User: The target is a bacterial thiamine-binding protein domain-containing protein.

Target sequence: MKTIAQLTYIPLETHNPREKVQDLLEHLAQFDVQIEVGYLATTIIGHPDVVFEAIQELYKIMAVESSKFRFHVELLSPEAG

Starting minibinder: GLKVRIRVKGDETTATLRNGRAAGRVRARSNTVDVIVLDANGNELASGTATMESKKKEITIKAGNRTFRIKIYLLDDDPPYYLVKAILQ

Structure prediction before any mutation:
Amino acid sequence: MKTIAQLTYIPLETHNPREKVQDLLEHLAQFDVQIEVGYLATTIIGHPDVVFEAIQELYKIMAVESSKFRFHVELLSPEAG
Amino acid sequence: GLKVRIRVKGDETTATLRNGRAAGRVRARSNTVDVIVLDANGNELASGTATMESKKKEITIKAGNRTFRIKIYLLDDDPPYYLVKAILQ
Repeated sequence: MKTIAQLTYIPLETHNPREKVQDLLEHLAQFDVQIEVGYLATTIIGHPDVVFEAIQELYKIMAVESSKFRFHVELLSPEAG
Repeated sequence: GLKVRIRVKGDETTATLRNGRAAGRVRARSNTVDVIVLDANGNELASGTATMESKKKEITIKAGNRTFRIKIYLLDDDPPYYLVKAILQ
């Protein structure tokens, strides 16, 4: 069973948003998920437990790095097993 | 390859450096984070200690001709949960 999540991070108070996005992609790479980086969003695919753990950890990192941000998460229902 | 050990009060984890980067996670009730750089056989090459006074801290560890930038994030407070990232420069 795999979960697909589309992620968008919009830091609202940083002078270097590109660096912040790159740092978050490096953290994502530490999880057992497939990563697809697009022009508008990054998609991750994997076991639901791993996908949700990655999302939670990204949110916590974002909250430590910045006082204001938007984090969009769109989930697709899991593939039938 | 090289390894990085993260230790907080007797709890520890060790991660292997891949593409110049390693990360580890430790949950323990202490504000002191020890970071140890190891060779492939587990021998200590260098170490550093951070006392966490905020949710984010960076330290530098030199191991011979190598320099590691260590980023430490406190992601939870009760009990403290640390994410530690090591970057070979």

Every structure and binding outcome here comes from computation, not experiment. What does the binder replacement L83->S do?

Model: Computed binding goes down. L83, on strand 8, rests against target H27 and I61, and with serine no reliable pose emerges. This design probably depends on that nonpolar contact, so leucine stays.

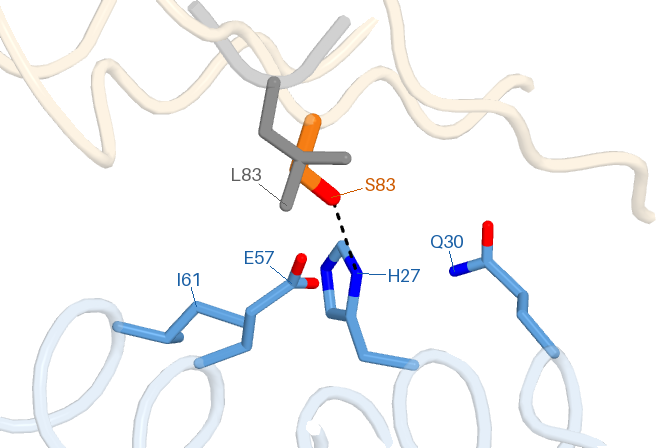
L83->S near target H27, E57 and I61, with the old side chain gray, the new one orange and target residues blue. The close-ups each come from a single predicted structure, whose polar contacts are dashed; a bond that most other predictions lack is treated as absent in the text.

User: What about A15->V/R21->Y/L83->I/K85->L?

Model: The calculation favors this step, making it the best design so far. R21 on strand 3 and K85 on strand 8 give up salt bridges to target E26. Y21 lies against target E26 and H27, hydrogen-bonding to the latter, and L85 also meets that histidine. I83 keeps leucine's partners and adds target E57, while V15 has no steady contact. Better coverage of the histidine may help, but no single replacement can take the credit.

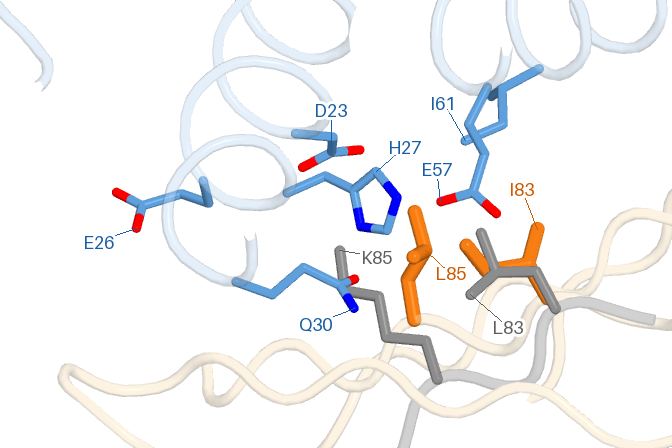
L83->I/K85->L with target E26, H27, E57 and I61.

User: How does K55->I fare on that design?

Model: It is disfavored. The loop lysine only grazes target V64, whereas isoleucine settles against it. That added contact does not explain the decline, and K55 stays.

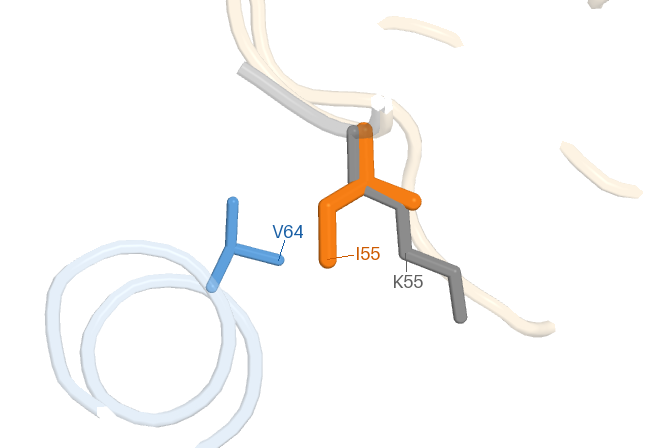
K55->I beside target V64.

User: And I83->S?

Model: Computed binding goes up, and S83 is carried forward. Isoleucine's packing against target H27, E57 and I61 gives way to hydrogen bonds with H27 and E57. Binder A23 now meets target Q30, and binder R25 lies against target Q30 and F31, although binder Y21 loses target H27.

Serine is disfavored here in the starting design, so its value appears to depend on its neighbors. Perhaps binder L85 now supplies enough nonpolar contact for position 83 to take a polar role.

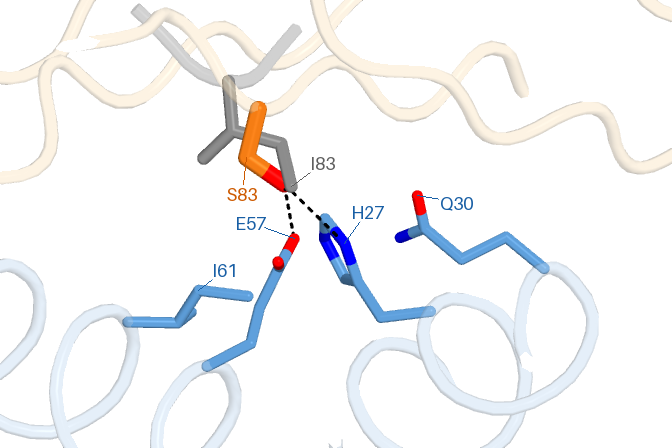
I83->S among target H27, Q30, E57 and I61.

User: What happens with K55->I/L75->Y/D76->W/Y81->K?

Model: Computed binding falls sharply, with no dependable pose. Beforehand, binder K55 touches target V64, and L75 fits against target E57, K60 and I61. Binder D76 makes a backbone hydrogen bond with target K60, and binder Y81 hydrogen-bonds to target E57. Two bulky rings on strand 7 may crowd that helix, though the step does not isolate them.

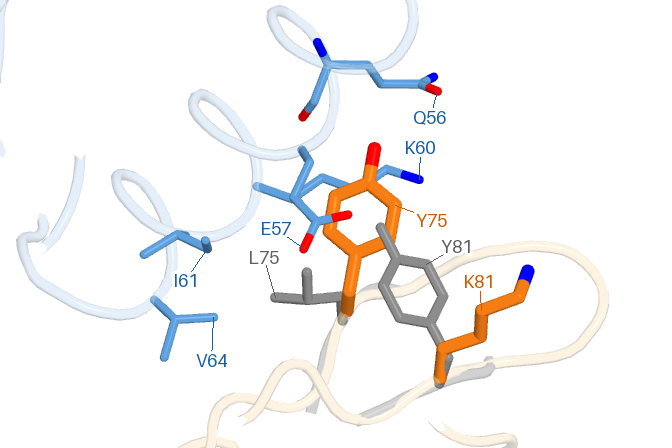
L75->Y/Y81->K laid onto the earlier pose, near target E57, K60 and I61.

User: What does R25->I do?

Model: The calculation strongly disfavors it. From strand 3, arginine forms salt bridges with target E53 and E57, hydrogen-bonds to Q30 and lies against F31. Of these partners, isoleucine retains only Q30, through packing. The acidic patch apparently calls for a long, positively charged side chain.

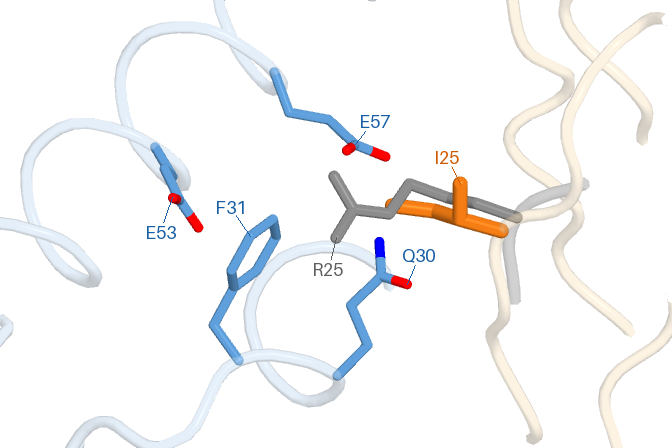
R25->I with target Q30, F31, E53 and E57.

User: How about K55->V/Y73->N/L75->W/S83->N?

Model: Computed binding drops steeply, and the binder sits differently. Y73 and L75 originally cover the target's helical surface from E57 to E65. In the new pose, W75 lies against target Q30, F31 and D32, and N73 only brushes target A29 and Q30. N83 hydrogen-bonds to the backbone of target V33, and V55 has no stable partner. Together, the replacements seem to spoil the original fit.

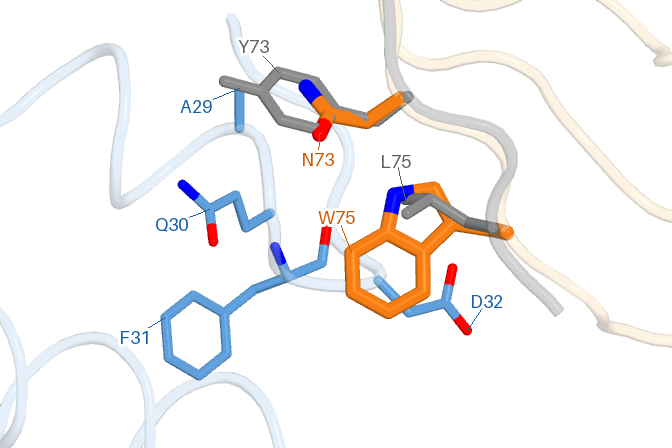
Y73->N/L75->W near target A29, Q30, F31 and D32, with the old binder laid onto the new pose.

User: And L85->N?

Model: This is heavily disfavored. Leucine sits against target D23, E26 and H27, while the asparagine variant cannot be placed with confidence. Even polar residues offer carbon surfaces, which leucine probably covers better than a small amide does.

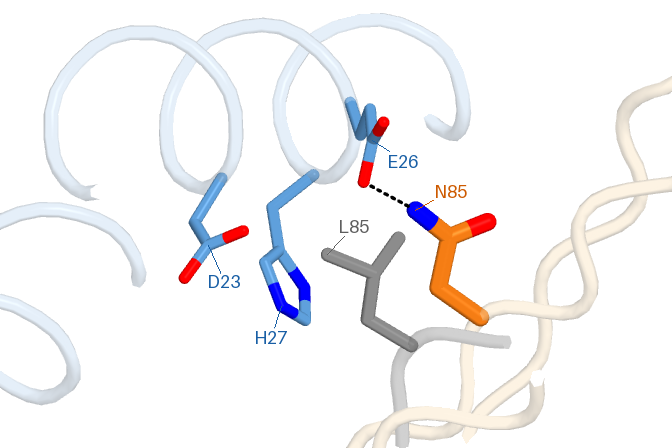
L85->N beside target D23, E26 and H27.

User: What comes of Y21->R?

Model: Computed binding rises, giving a new best design so far. Tyrosine only leans on target E26. Arginine keeps that contact, hydrogen-bonds to target Q22 and forms a salt bridge with target D23. Binder R18 also pairs with target E26, although binder K71 loses its bridge to target E19. A flexible cation seems well suited to this acidic helix.

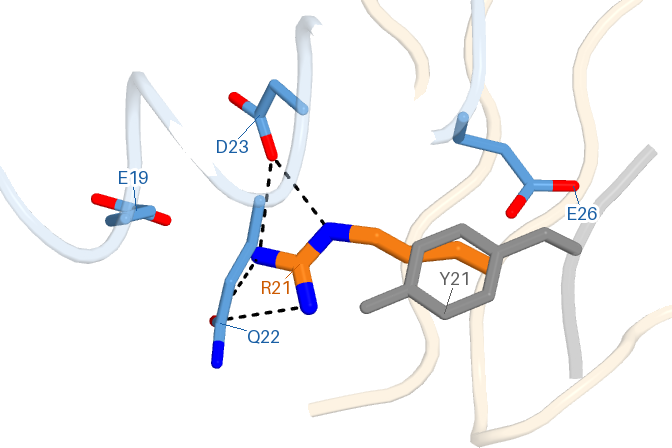
Y21->R with target E19, Q22, D23 and E26.

User: What about Y73->F/L74->R/S83->Y/I87->H?

Model: The step is strongly disfavored. F73 still packs against the target but lacks the hydroxyl that bonds to target E65. Y83 keeps a hydrogen bond to target H27, loses the one to E57 and adds bulk. Binder positions 74 and 87 hardly touch the target either way. The lost hydrogen bonds may matter, as may the loss of binder R18's salt bridge, but their effects cannot be separated.

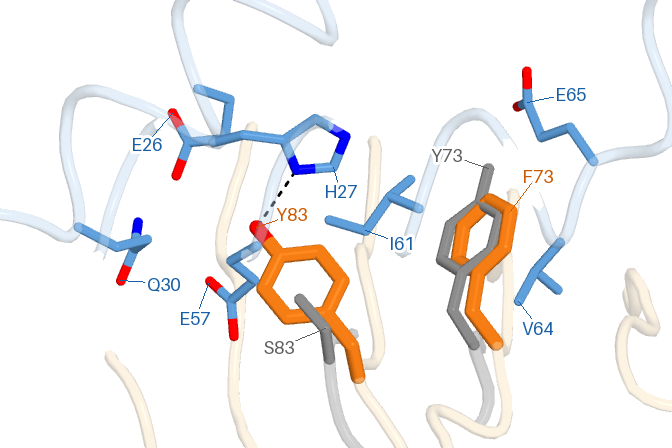
Y73->F/S83->Y with target H27, E57, I61, V64 and E65.

User: How does A23->S fare?

Model: Computed binding goes down. This strand 3 alanine nestles against target E26 and Q30, and serine adds hydrogen bonds to Q30 and the E26 backbone. The contacts alone do not explain the result; stripping water from the hydroxyl may cost more than those bonds return.

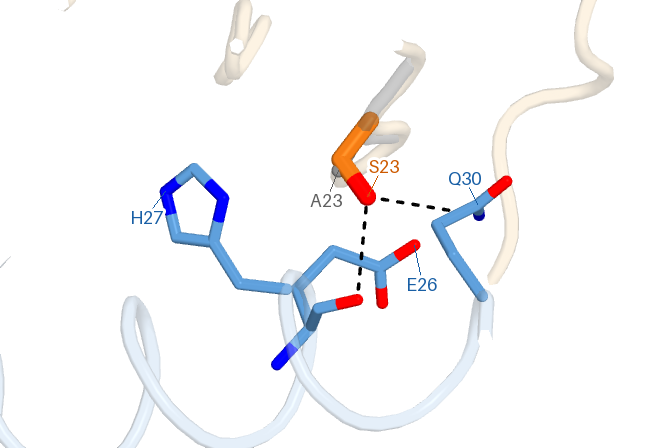
A23->S near target E26, H27 and Q30.

User: And L75->A?

Model: There is a large fall in computed binding. Leucine spans target E57, K60 and I61, whereas alanine scarcely reaches K60. Shortening the side chain probably leaves a gap between strand 7 and the target helix.

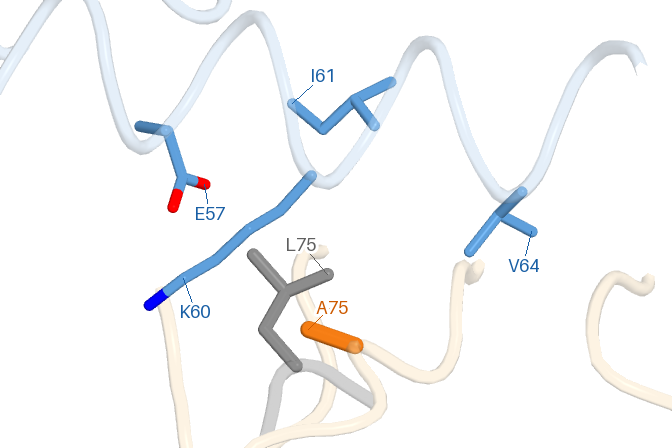
L75->A facing target E57, K60, I61 and V64.

User: What does R21->N/A22->E/K55->H/L74->F do?

Model: The calculation disfavors it by a wide margin and finds no reliable pose. The step removes the arginine that engages target Q22, D23 and E26, and puts a negative charge near E26, which could repel that acidic helix. Binder K55 and L74, both near target V64, change too, so the cause remains uncertain.

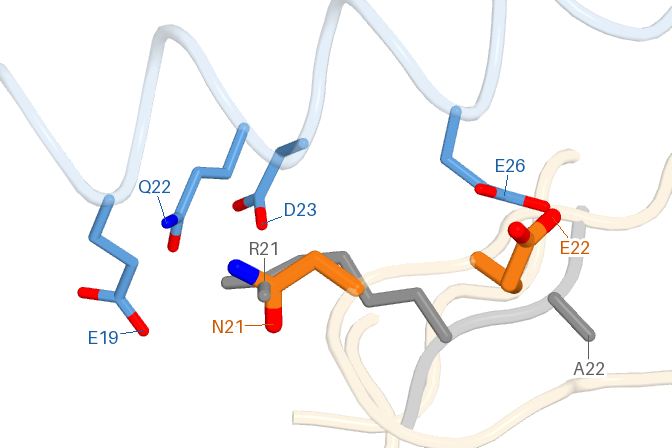
R21->N/A22->E laid onto the earlier pose, near target Q22, D23 and E26.

User: What happens with L85->R?

Model: Computed binding goes far down. Leucine contacts target D23 and E26, yet arginine yields no trustworthy pose despite its complementary charge. Taken with the asparagine result, this suggests that the position needs a compact nonpolar side chain.

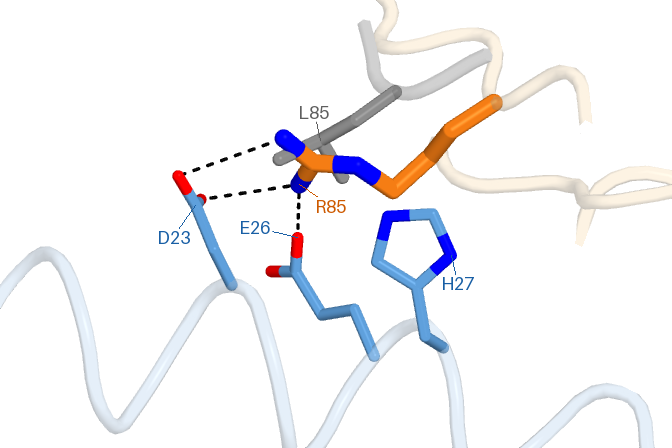
L85->R beside target D23, E26 and H27.

User: And Y81->K by itself?

Model: Computed binding is essentially unchanged, so Y81 stays. On strand 8, lysine replaces tyrosine's hydrogen bond and packing at target E57 with a salt bridge, while binder S83 loses its bond to the same glutamate. The gains and losses appear to cancel.

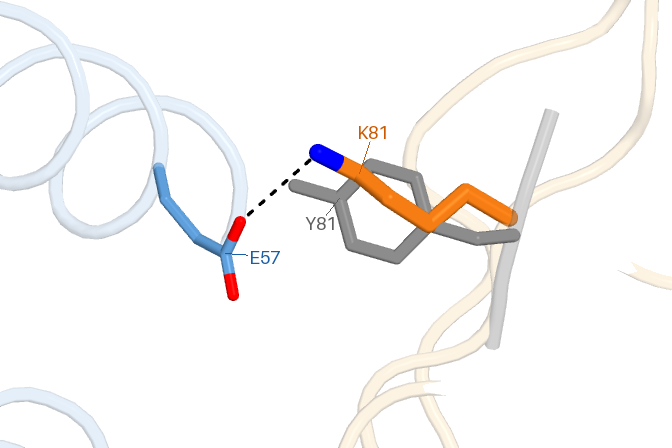
Y81->K beside target E57.

User: How about A23->Q/D77->Q/S83->H?

Model: It is strongly disfavored, leaving no convincing pose. The small binder residues A23 and S83 sit close to the target, the first at E26 and Q30, the second at H27 and E57. Enlarging both may push the surfaces apart. Binder D77 also loses the charge that pairs with target K60, so no one replacement can be blamed.

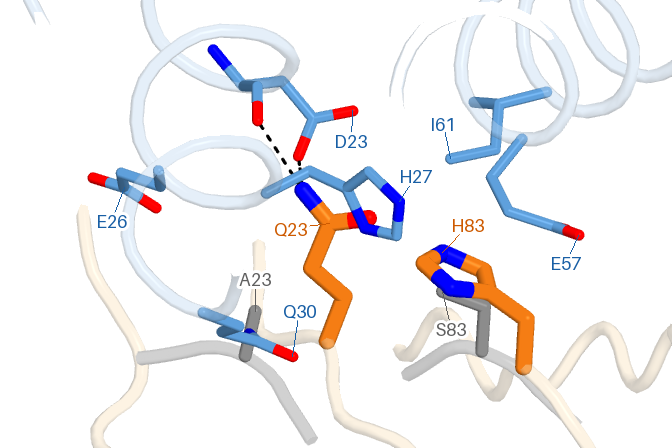
A23->Q/S83->H with target E26, H27, Q30 and E57.

User: What does V84->D do?

Model: Computed binding drops sharply. Both residues only skim target H27, so the contacts offer no explanation. Aspartate suits beta strands much less well than valine and may unsettle strand 8.

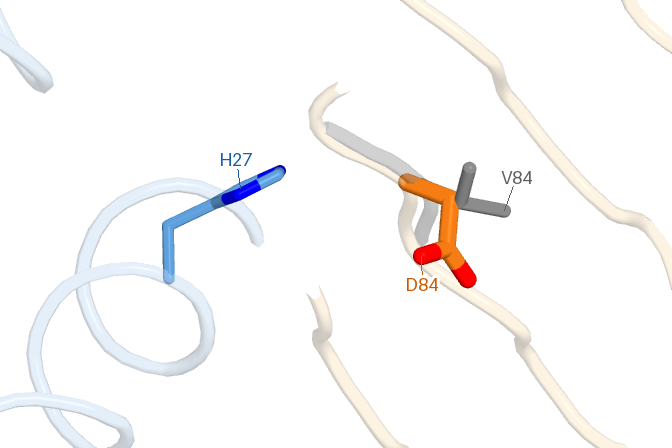
V84->D near target H27.

User: And V15->A/Y73->H/D77->N?

Model: The calculation favors this step, and all three replacements are kept. H73 preserves tyrosine's contact with target V64 and hydrogen bond to E65, and packs against E65 instead of H27 and I61. In the binder loop, N77 gives up the salt bridge to target K60, while A15 makes no steady contact. Binder R21 and A23 gain packing against target D23 and H27 respectively, though salt bridges to target E53 and E65 disappear. Shedding a negative charge near an acidic target may help, but the contacts single out no cause.

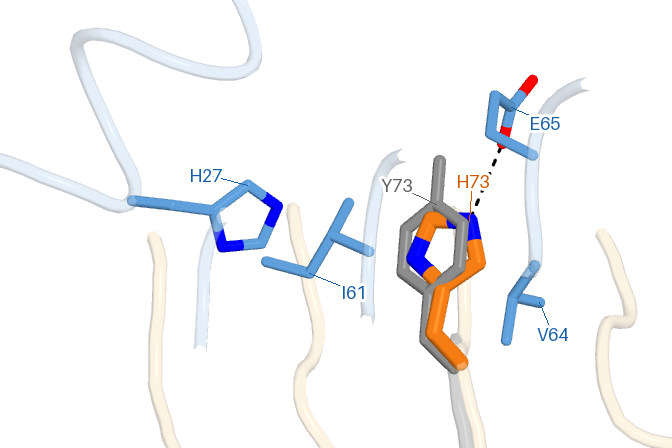
Y73->H with target H27, I61, V64 and E65.

User: Which design ranks highest overall, and what does this target want?

Model: The design from that step ranks highest, with computed binding far above the start and a confidently predicted interface. It differs from the start by Y73->H/D77->N/L83->S/K85->L.

Its sequence: GLKVRIRVKGDETTATLRNGRAAGRVRARSNTVDVIVLDANGNELASGTATMESKKKEITIKAGNRTFRIKIHLLDNDPPYYSVLAILQ

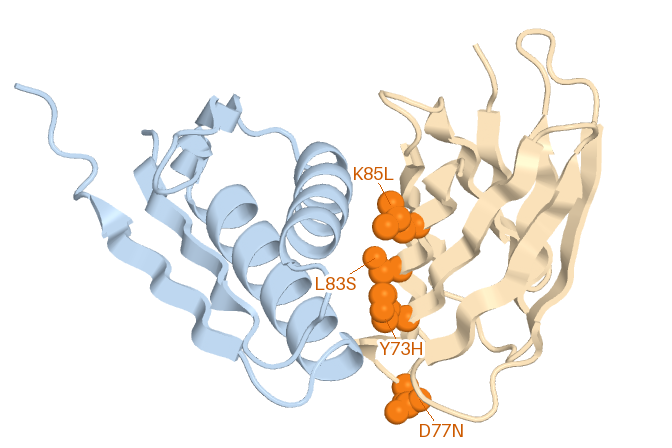
The final complex, with the target pale blue, the binder pale orange and side chains that differ from the start as orange spheres.

The predictions favor a binder sheet that meets the target's acidic helices with long cations and well-fitted leucines. Arginine suits binder position 21, facing target Q22, D23 and E26, and position 25, facing target F31 and E57. Leucine suits position 75, against target E57, K60 and I61, and position 85, against target D23 and E26.

Small side chains are preferred where the surfaces come close: alanine at binder position 23 and, in designs carrying L85, serine at 83 to bond with target H27 and E57. The favored designs reach target E65 with a hydrogen-bonding ring, histidine or tyrosine, at position 73. At 81, tyrosine and lysine serve target E57 about equally.

The calculation argues against shortening binder L75, swapping R25 for isoleucine, making A23 or L85 polar, and placing isoleucine at 55 or aspartate at 84. Bulky replacements at 23, 75 and 83 also look risky, though that evidence comes only from combined steps.